User: The target is an ABC transporter substrate-binding protein from Gammaproteobacteria, possibly just one domain of it, and the binder is a nanobody.

Target sequence: SDLLLMTTLIDPRHMLVLGPNCLFQEVLDEYGIVNAWQGETNFWGSTAVSIDRLAMYKEADVICFDHGNSTDMNALMATPLWQAMPFVRAGRFHR

Starting design: QVQLQESGGGLVQAGGSLKLSCTASGLISRILAMGWFRQIARKKREFVASIFLPFGGTNYLDSVKGRFIISRDDAKNTLYLQMNSLKPEDTAVYYCAALVVLIEGGTPSETDYWGQGTQVTVSS

This is the structural model for those sequences.
Amino acid sequence: SDLLLMTTLIDPRHMLVLGPNCLFQEVLDEYGIVNAWQGETNFWGSTAVSIDRLAMYKEADVICFDHGNSTDMNALMATPLWQAMPFVRAGRFHR
Amino acid sequence: QVQLQESGGGLVQAGGSLKLSCTASGLISRILAMGWFRQIARKKREFVASIFLPFGGTNYLDSVKGRFIISRDDAKNTLYLQMNSLKPEDTAVYYCAALVVLIEGGTPSETDYWGQGTQVTVSS
């Protein structure tokens, strides 16, 4: 898939998502990668969302960038909610 | 709860260089992005350069690409902007900014923190 959702964990139930208006989109455009987020974003081109909103991304690759929260991320990845996510079941989640 | 302290502004001749610094203190572990914005008199504040801390990716305003370099010293919690080949049109107040996201009562709260600004004046 050429679709990518870029995220970072805020807490065990919320992620920051980078949308197509984010400052990093120029890098994605250079490599021909389409940003999967279609919603509203803040001034930085991002938005905070609950984990359950990620379930709609069946065909996108999801990248999560660690930022000093590996314990929380490990705990989240062990939950039934996370393991049931379509992108996780499809092998499209990347750390 | 994040304090940003800028320094390094001043007067410089066209073609010259300045290096801006921005030291962050307070709840720094929650900073997800830092950047530099500028305000030319009577204009809206415009994006100059940023770094997204989890990814390390940088981005620049087209007119400063190749002349400005953003960098960060994680040990000092300091963001830098190396400004080279300065032009009179770069004259502005430069602001350091940081994005913090917290969860309060189960609801995400996105807060932008700003420094007080540092004047950069480029004479012809």

How does this design sit on the target?

Reply: All three CDRs take part. With each chain numbered sequentially, CDR1 lies against target L16, W44 and H67, while CDR2 covers target T8, L18, L23, F24, F65 and H67. CDR3 reaches target I10, D11, H14, N42, W44 and A48, and the binder's framework residues F37 and W114 rest on target F43. The structures and every change in binding are computed, with no measurement to confirm them.

User: The first trial is A33N/I103V. A33 in CDR1 touches target W44, and I103 in CDR3 lies on target I10, D11 and H14. Is this a favourable change?

Reply: Yes, it is predicted to be favourable, and it becomes the incumbent, the best design so far. N33 still meets W44, the shorter V103 keeps D11 and H14 but leaves I10, and binder F52 gains target T8. Neither replacement can take the credit alone.

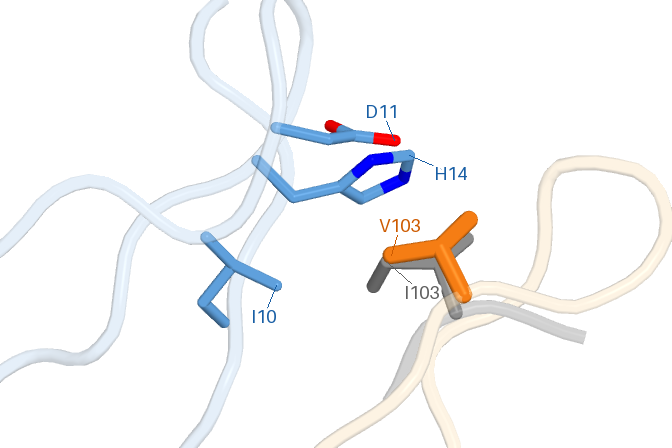
Close-up of I103V with target I10, D11 and H14, showing the old side chain in gray, the new one in orange and the target in blue. The close-ups each come from a single predicted structure, whose polar contacts are dashed; the text follows the consensus of the predictions, so the two can differ.

User: M34 in CDR1 only grazes target W44. Is M34F harmful or helpful to the complex?

Reply: Neither; it is predicted to be roughly neutral, so the incumbent stays. F34 is just as marginal to W44, which suggests the ring adds little to the interface.

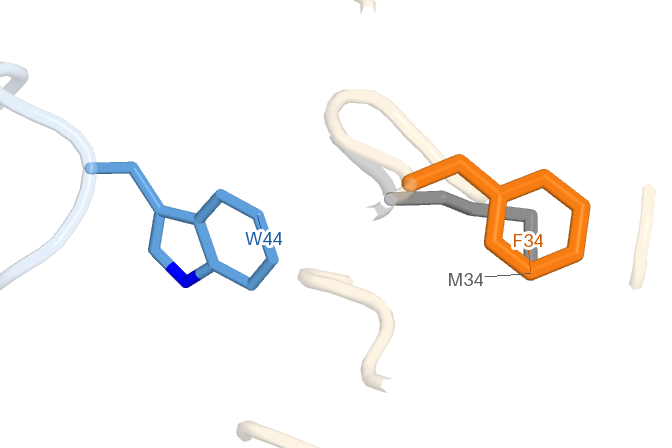
Close-up of M34F with target W44.

User: P54 in CDR2 rests against target H67. Does P54F make the binder less effective?

Reply: Yes, far less effective in the prediction, and it is dropped. No reliable bound arrangement emerges. Proline is compact and restrains the backbone, so a large ring may crowd the site or alter the loop's shape.

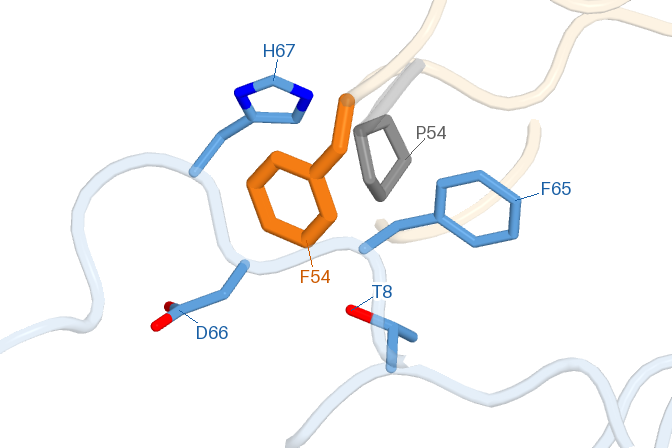
Close-up of P54F with target T8, F65, D66 and H67.

User: T58 in CDR2 hardly reaches target L23. Is T58I favourable?

Reply: It is computed to be neutral and is not kept. I58 remains at the fringe of L23, where extra hydrophobic surface probably has little to cover.

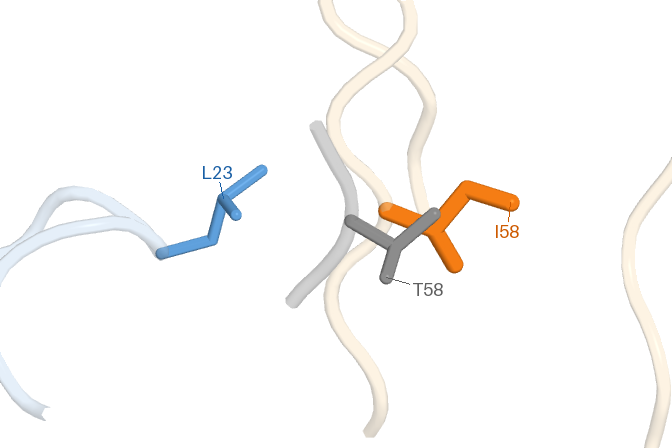
Close-up of T58I with target L23.

User: F52 in CDR2 sits among target T8, L18, L23 and F65. Does F52E help or harm?

Reply: It is predicted to be very harmful, and F52 stays. The binder no longer has a dependable placement. Glutamate would remove the ring and bury a charge among mostly nonpolar side chains, a likely reason for the loss.

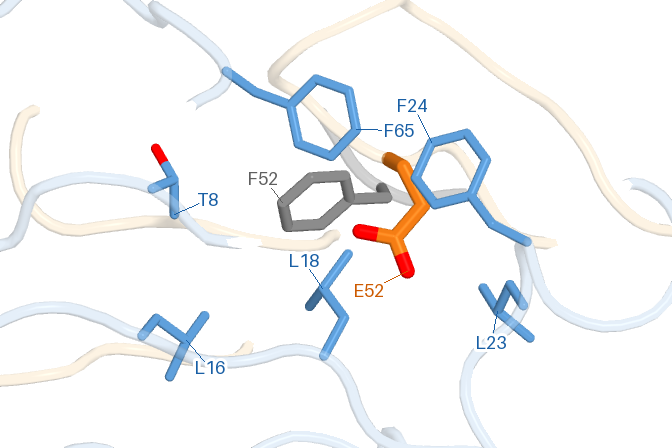
Close-up of F52E with target T8, L16, L18, L23, F24 and F65.

User: F55 in CDR2 lies against target F24 and F65. Is the binder less effective with F55Y?

Reply: No, it is expected to be about equally effective, and the incumbent holds. Y55 meets the same partners, and its hydroxyl appears to be accommodated without adding anything.

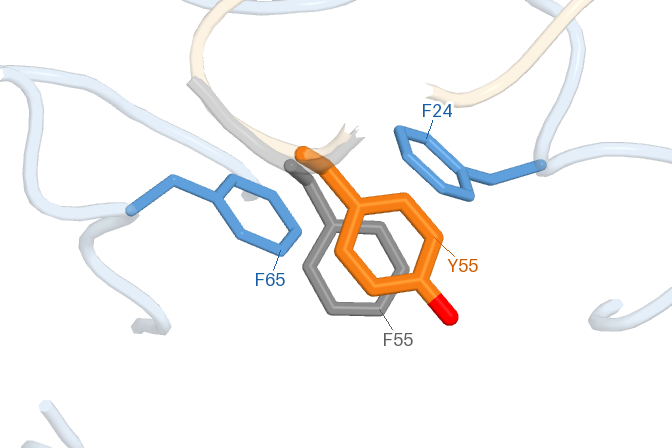
Close-up of F55Y with target F24 and F65.

User: The incumbent's N33 in CDR1 contacts target W44. Would N33F be favourable?

Reply: Yes, the prediction is favourable, and this is the new incumbent. F33 keeps W44 and extends to target L18, C22 and S46. The ring probably fills a largely hydrophobic space that alanine and asparagine are too small to span.

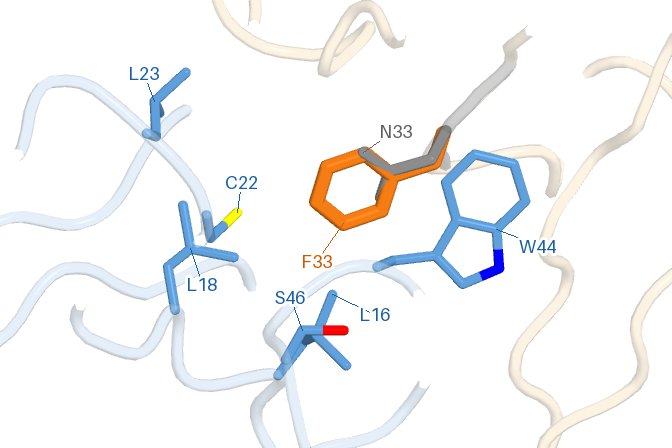
Close-up of N33F with target L16, L18, C22, L23, W44 and S46.

User: L99 in CDR3 also leans on target W44. Is L99H harmful or helpful?

Reply: Neither, by the prediction, so L99 remains. H99 stays against W44 and hydrogen-bonds to it and to target N42. However, binder L32 loses target T8, and binder E110 loses its hydrogen bond to the target's A48 backbone. The gains and losses may cancel.

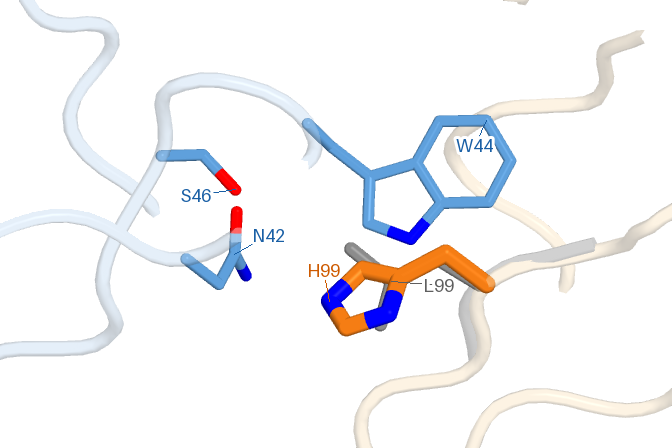
Close-up of L99H with target N42, W44 and S46.

User: Does L99Q, replacing that same leucine on target W44, make the binder less effective?

Reply: Yes, predicted binding is weaker, and it is set aside. Q99 still touches W44 and hydrogen-bonds to target S46, while binder P54 loses target T8. A flexible amide may cover tryptophan less well than leucine or a histidine ring, and the new bond may not repay the cost of shedding water.

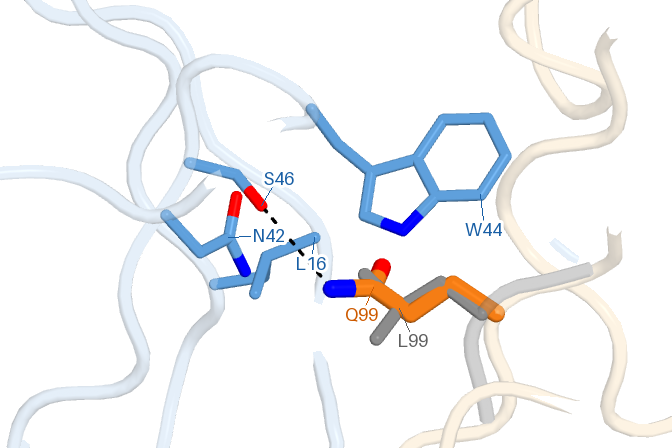
Close-up of L99Q with target L16, N42, W44 and S46.

User: L32 in CDR1 touches target T8, L16 and H67. Is L32F a favourable change?

Reply: Yes, it is computed to be favourable and takes over as the incumbent. F32 retains those partners and adds target I10. The broader side chain seems to cover more of the nonpolar face of these strands.

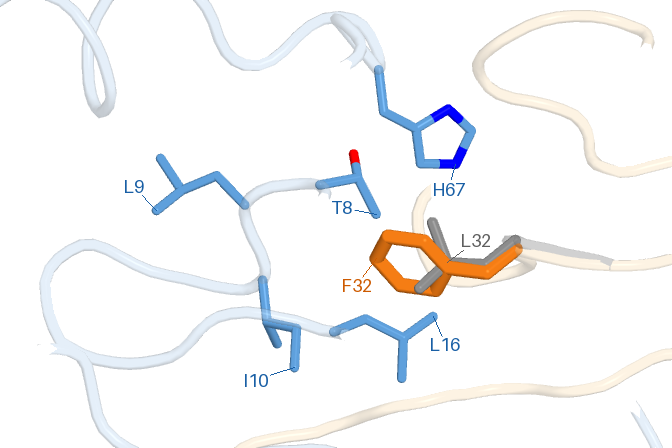
Close-up of L32F with target T8, L9, I10, L16 and H67.

User: G57 in CDR2 just brushes target L23 and F24. Is G57F harmful or helpful?

Reply: Harmful in the prediction, so it is not adopted. F57 reaches target F24 and F65, and binder E110 gains target T47 and A48. But binder F55 loses F24, P54 loses F65, and I31 loses its backbone hydrogen bond to target H67. The new ring probably competes with its neighbours for surface they already cover.

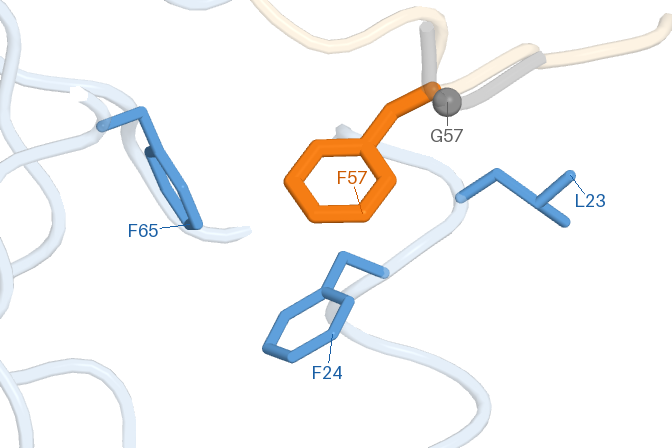
Close-up of G57F with target L23, F24 and F65.

User: Take F55L/G57A in CDR2, where F55 lies on target F24 and F65 and G57 skims target L23 and F24. Is the binder less effective?

Reply: No, its modelled binding is about the same, and the incumbent stands. L55 keeps both partners, and A57 settles against L23 and F24. Elsewhere, binder F33, F47 and E110 gain target C22, F43 and A48 respectively, while binder P54 loses target F65 and D112 loses target F43. In this pairing, position 55 seems not to need a ring.

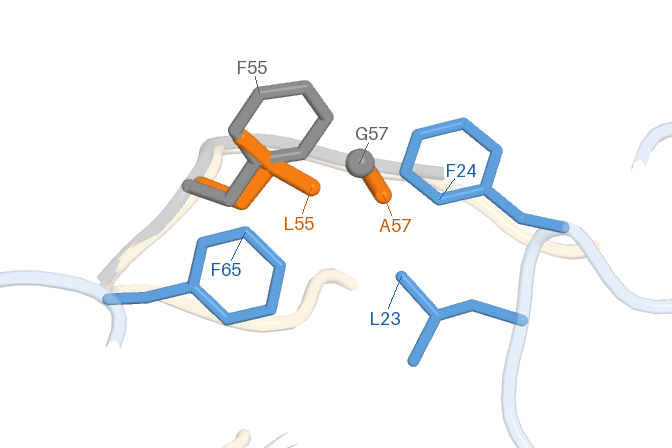
Close-up of F55L/G57A with target L23, F24 and F65.

User: The incumbent's F32 in CDR1 spans target T8, I10, L16 and H67. Is F32V favourable?

Reply: No, it is predicted to be unfavourable, and F32 is retained. V32 holds only L16, and binder F33 trades target S46 for C22. Valine is probably too short to bridge a patch that leucine covers partly and phenylalanine more fully.

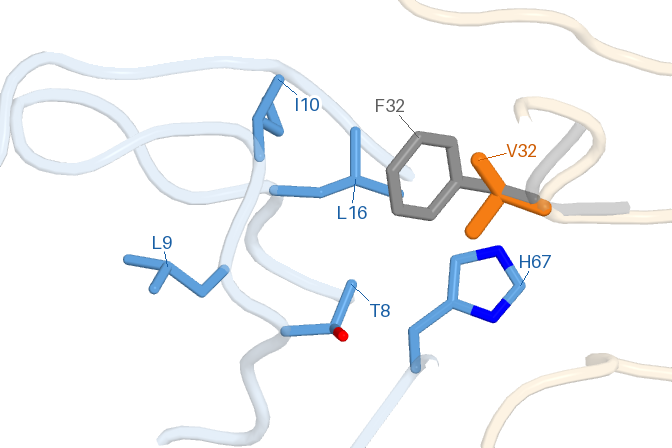
Close-up of F32V with target T8, L9, I10, L16 and H67.

User: G35 in CDR1 is barely in reach of target W44, and F52 in CDR2 contacts target T8, L18, L23 and F65. Does G35L/F52V help or harm?

Reply: The pair is predicted to do great harm and is discarded. No trustworthy complex emerges to inspect. Valine may leave a cavity, or leucine may lack room near W44, but their effects cannot be separated.

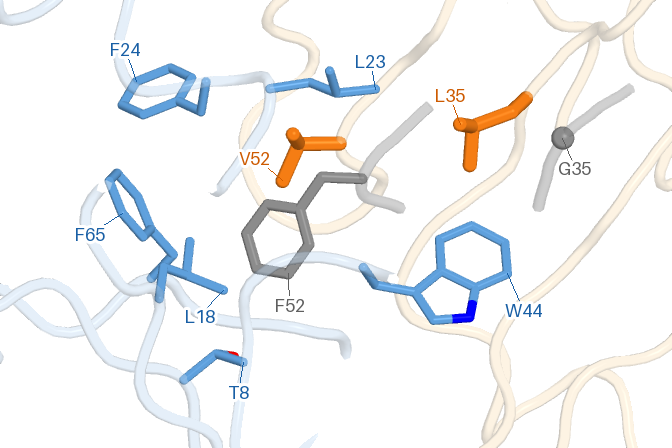
Close-up of G35L/F52V with target T8, L18, L23, F24, W44 and F65.

User: In CDR3, P108 rests on target H14 and A48, while D112 touches target F43 and hydrogen-bonds to target W44. Does P108Q/D112Y make the binder less effective?

Reply: Yes, much less effective as computed, so the incumbent is unchanged. Q108 stays on A48 and hydrogen-bonds to its backbone but leaves H14. Y112 lies against W44 without the hydrogen bond. Binder V103 loses target D11, and G106 loses its backbone bond to H14. New contacts, such as binder V101 with target L16, apparently cannot offset a loosened CDR3, and either replacement could be responsible.

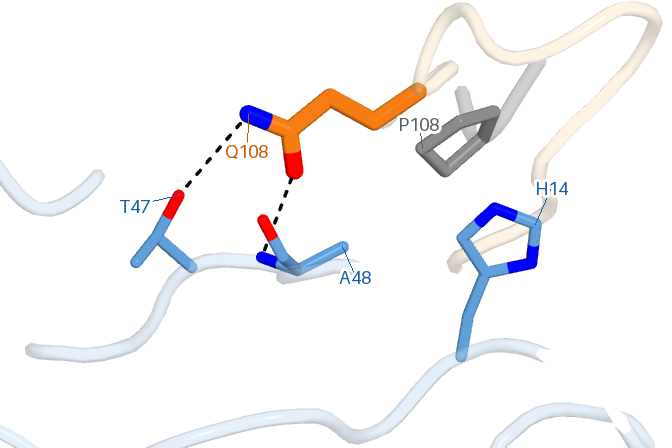
Close-up of P108Q with target H14, T47 and A48.

User: In CDR2, S50 touches target W44, and P54 now meets target T8, F65 and H67. Is S50G/P54V favourable?

Reply: No, the prediction is unfavourable, and neither replacement is carried forward. G50 gives up W44 and only grazes target L23, while V54 keeps proline's partners. Binder E110 gains target T47 and A48, but I31 loses its backbone bond to H67. Less cover on W44 or a looser loop could each explain the result.

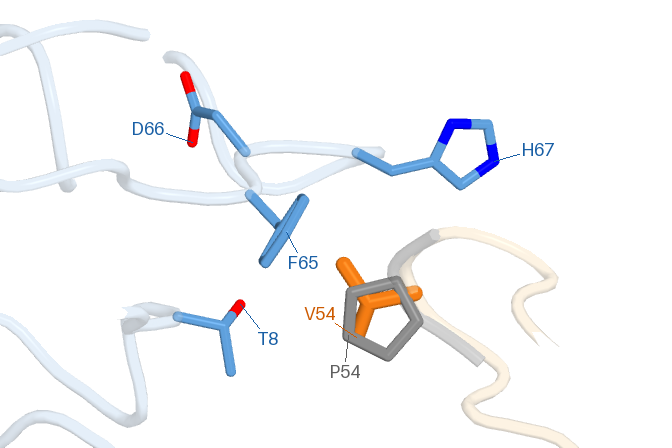
Close-up of P54V with target T8, F65, D66 and H67.

User: What about G57A alone, at the CDR2 glycine that skims target L23 and F24? Is it harmful or helpful?

Reply: Neither; the computed effect is roughly neutral, and G57 stays. A57 contacts both residues, so a methyl group seems to fit where a phenyl ring disturbs its neighbours. The neutral F55L/G57A result is therefore unlikely to conceal a large effect of F55L.

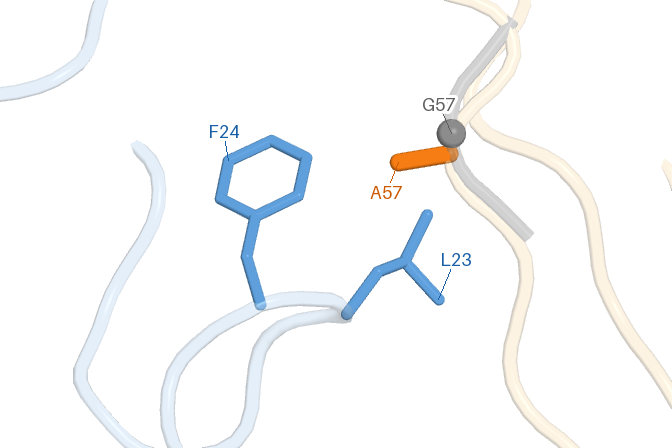
Close-up of G57A with target L23 and F24.

User: F32 in CDR1 covers target T8, I10, L16 and H67, and F52 in CDR2 covers target T8, L18, L23 and F65. Is the binder less effective with F32Y/F52L?

Reply: Yes, it is expected to be less effective, and the incumbent remains. Y32 keeps only I10 and L16, and L52 only L23 and F65. Binder I31 loses its bond to H67 and P54 loses F65, although F33 gains target L16 and C22 and N59 bonds to the target's N21 backbone. Thinner packing around T8 is a plausible cause, but it cannot be assigned to one replacement.

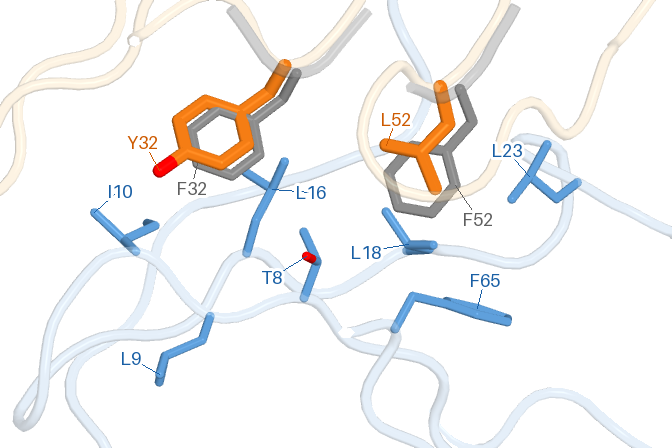
Close-up of F32Y/F52L with target T8, L9, I10, L16, L18, L23 and F65.

User: Which design is best overall?

Reply: The one carrying L32F/A33F/I103V relative to the start. It is predicted to bind far better than the starting design, with a confidently modelled interface.

Final design: QVQLQESGGGLVQAGGSLKLSCTASGLISRIFFMGWFRQIARKKREFVASIFLPFGGTNYLDSVKGRFIISRDDAKNTLYLQMNSLKPEDTAVYYCAALVVLVEGGTPSETDYWGQGTQVTVSS

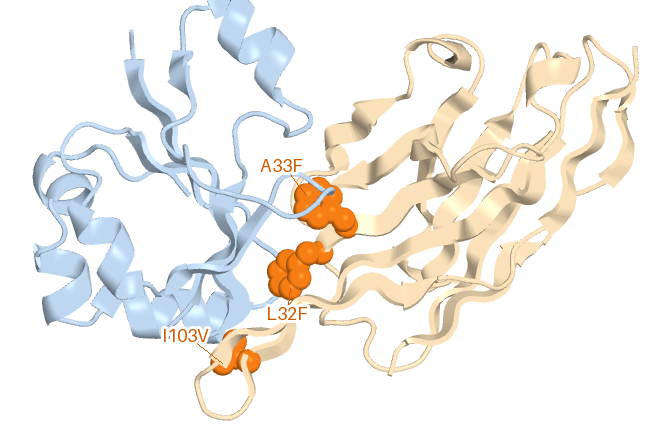
The whole final complex, with the target in pale blue, the binder in pale orange and the side chains that differ from the start as orange spheres.

User: What does this target want from a binder?

Reply: The predictions favour broad hydrophobic cover from phenylalanines at binder positions 32, 33 and 52. F32 spans target T8, I10, L16 and H67, F33 links target L18 to W44 and S46, and F52 sits among target T8, L18, L23 and F65.

Around them, the predictions favour keeping proline at binder position 54 and leucine or histidine at 99, against target W44. Position 55 accepts phenylalanine, tyrosine and apparently leucine beside target F24 and F65, while 57 suits glycine or alanine. The best design also retains hydrogen bonds from binder I31, G106 and D112 to target H67, H14 and W44 respectively, though their individual worth is not isolated.

The predictions argue against a negative charge at binder position 52, valine at 32, glutamine at 99, a bulky ring at 54 or 57, and replacing P108 and D112 together with glutamine and tyrosine. Extra hydrophobic bulk at 34 or 58 brings no predicted gain. Added size appears to pay where it reaches uncovered target surface without displacing existing contacts.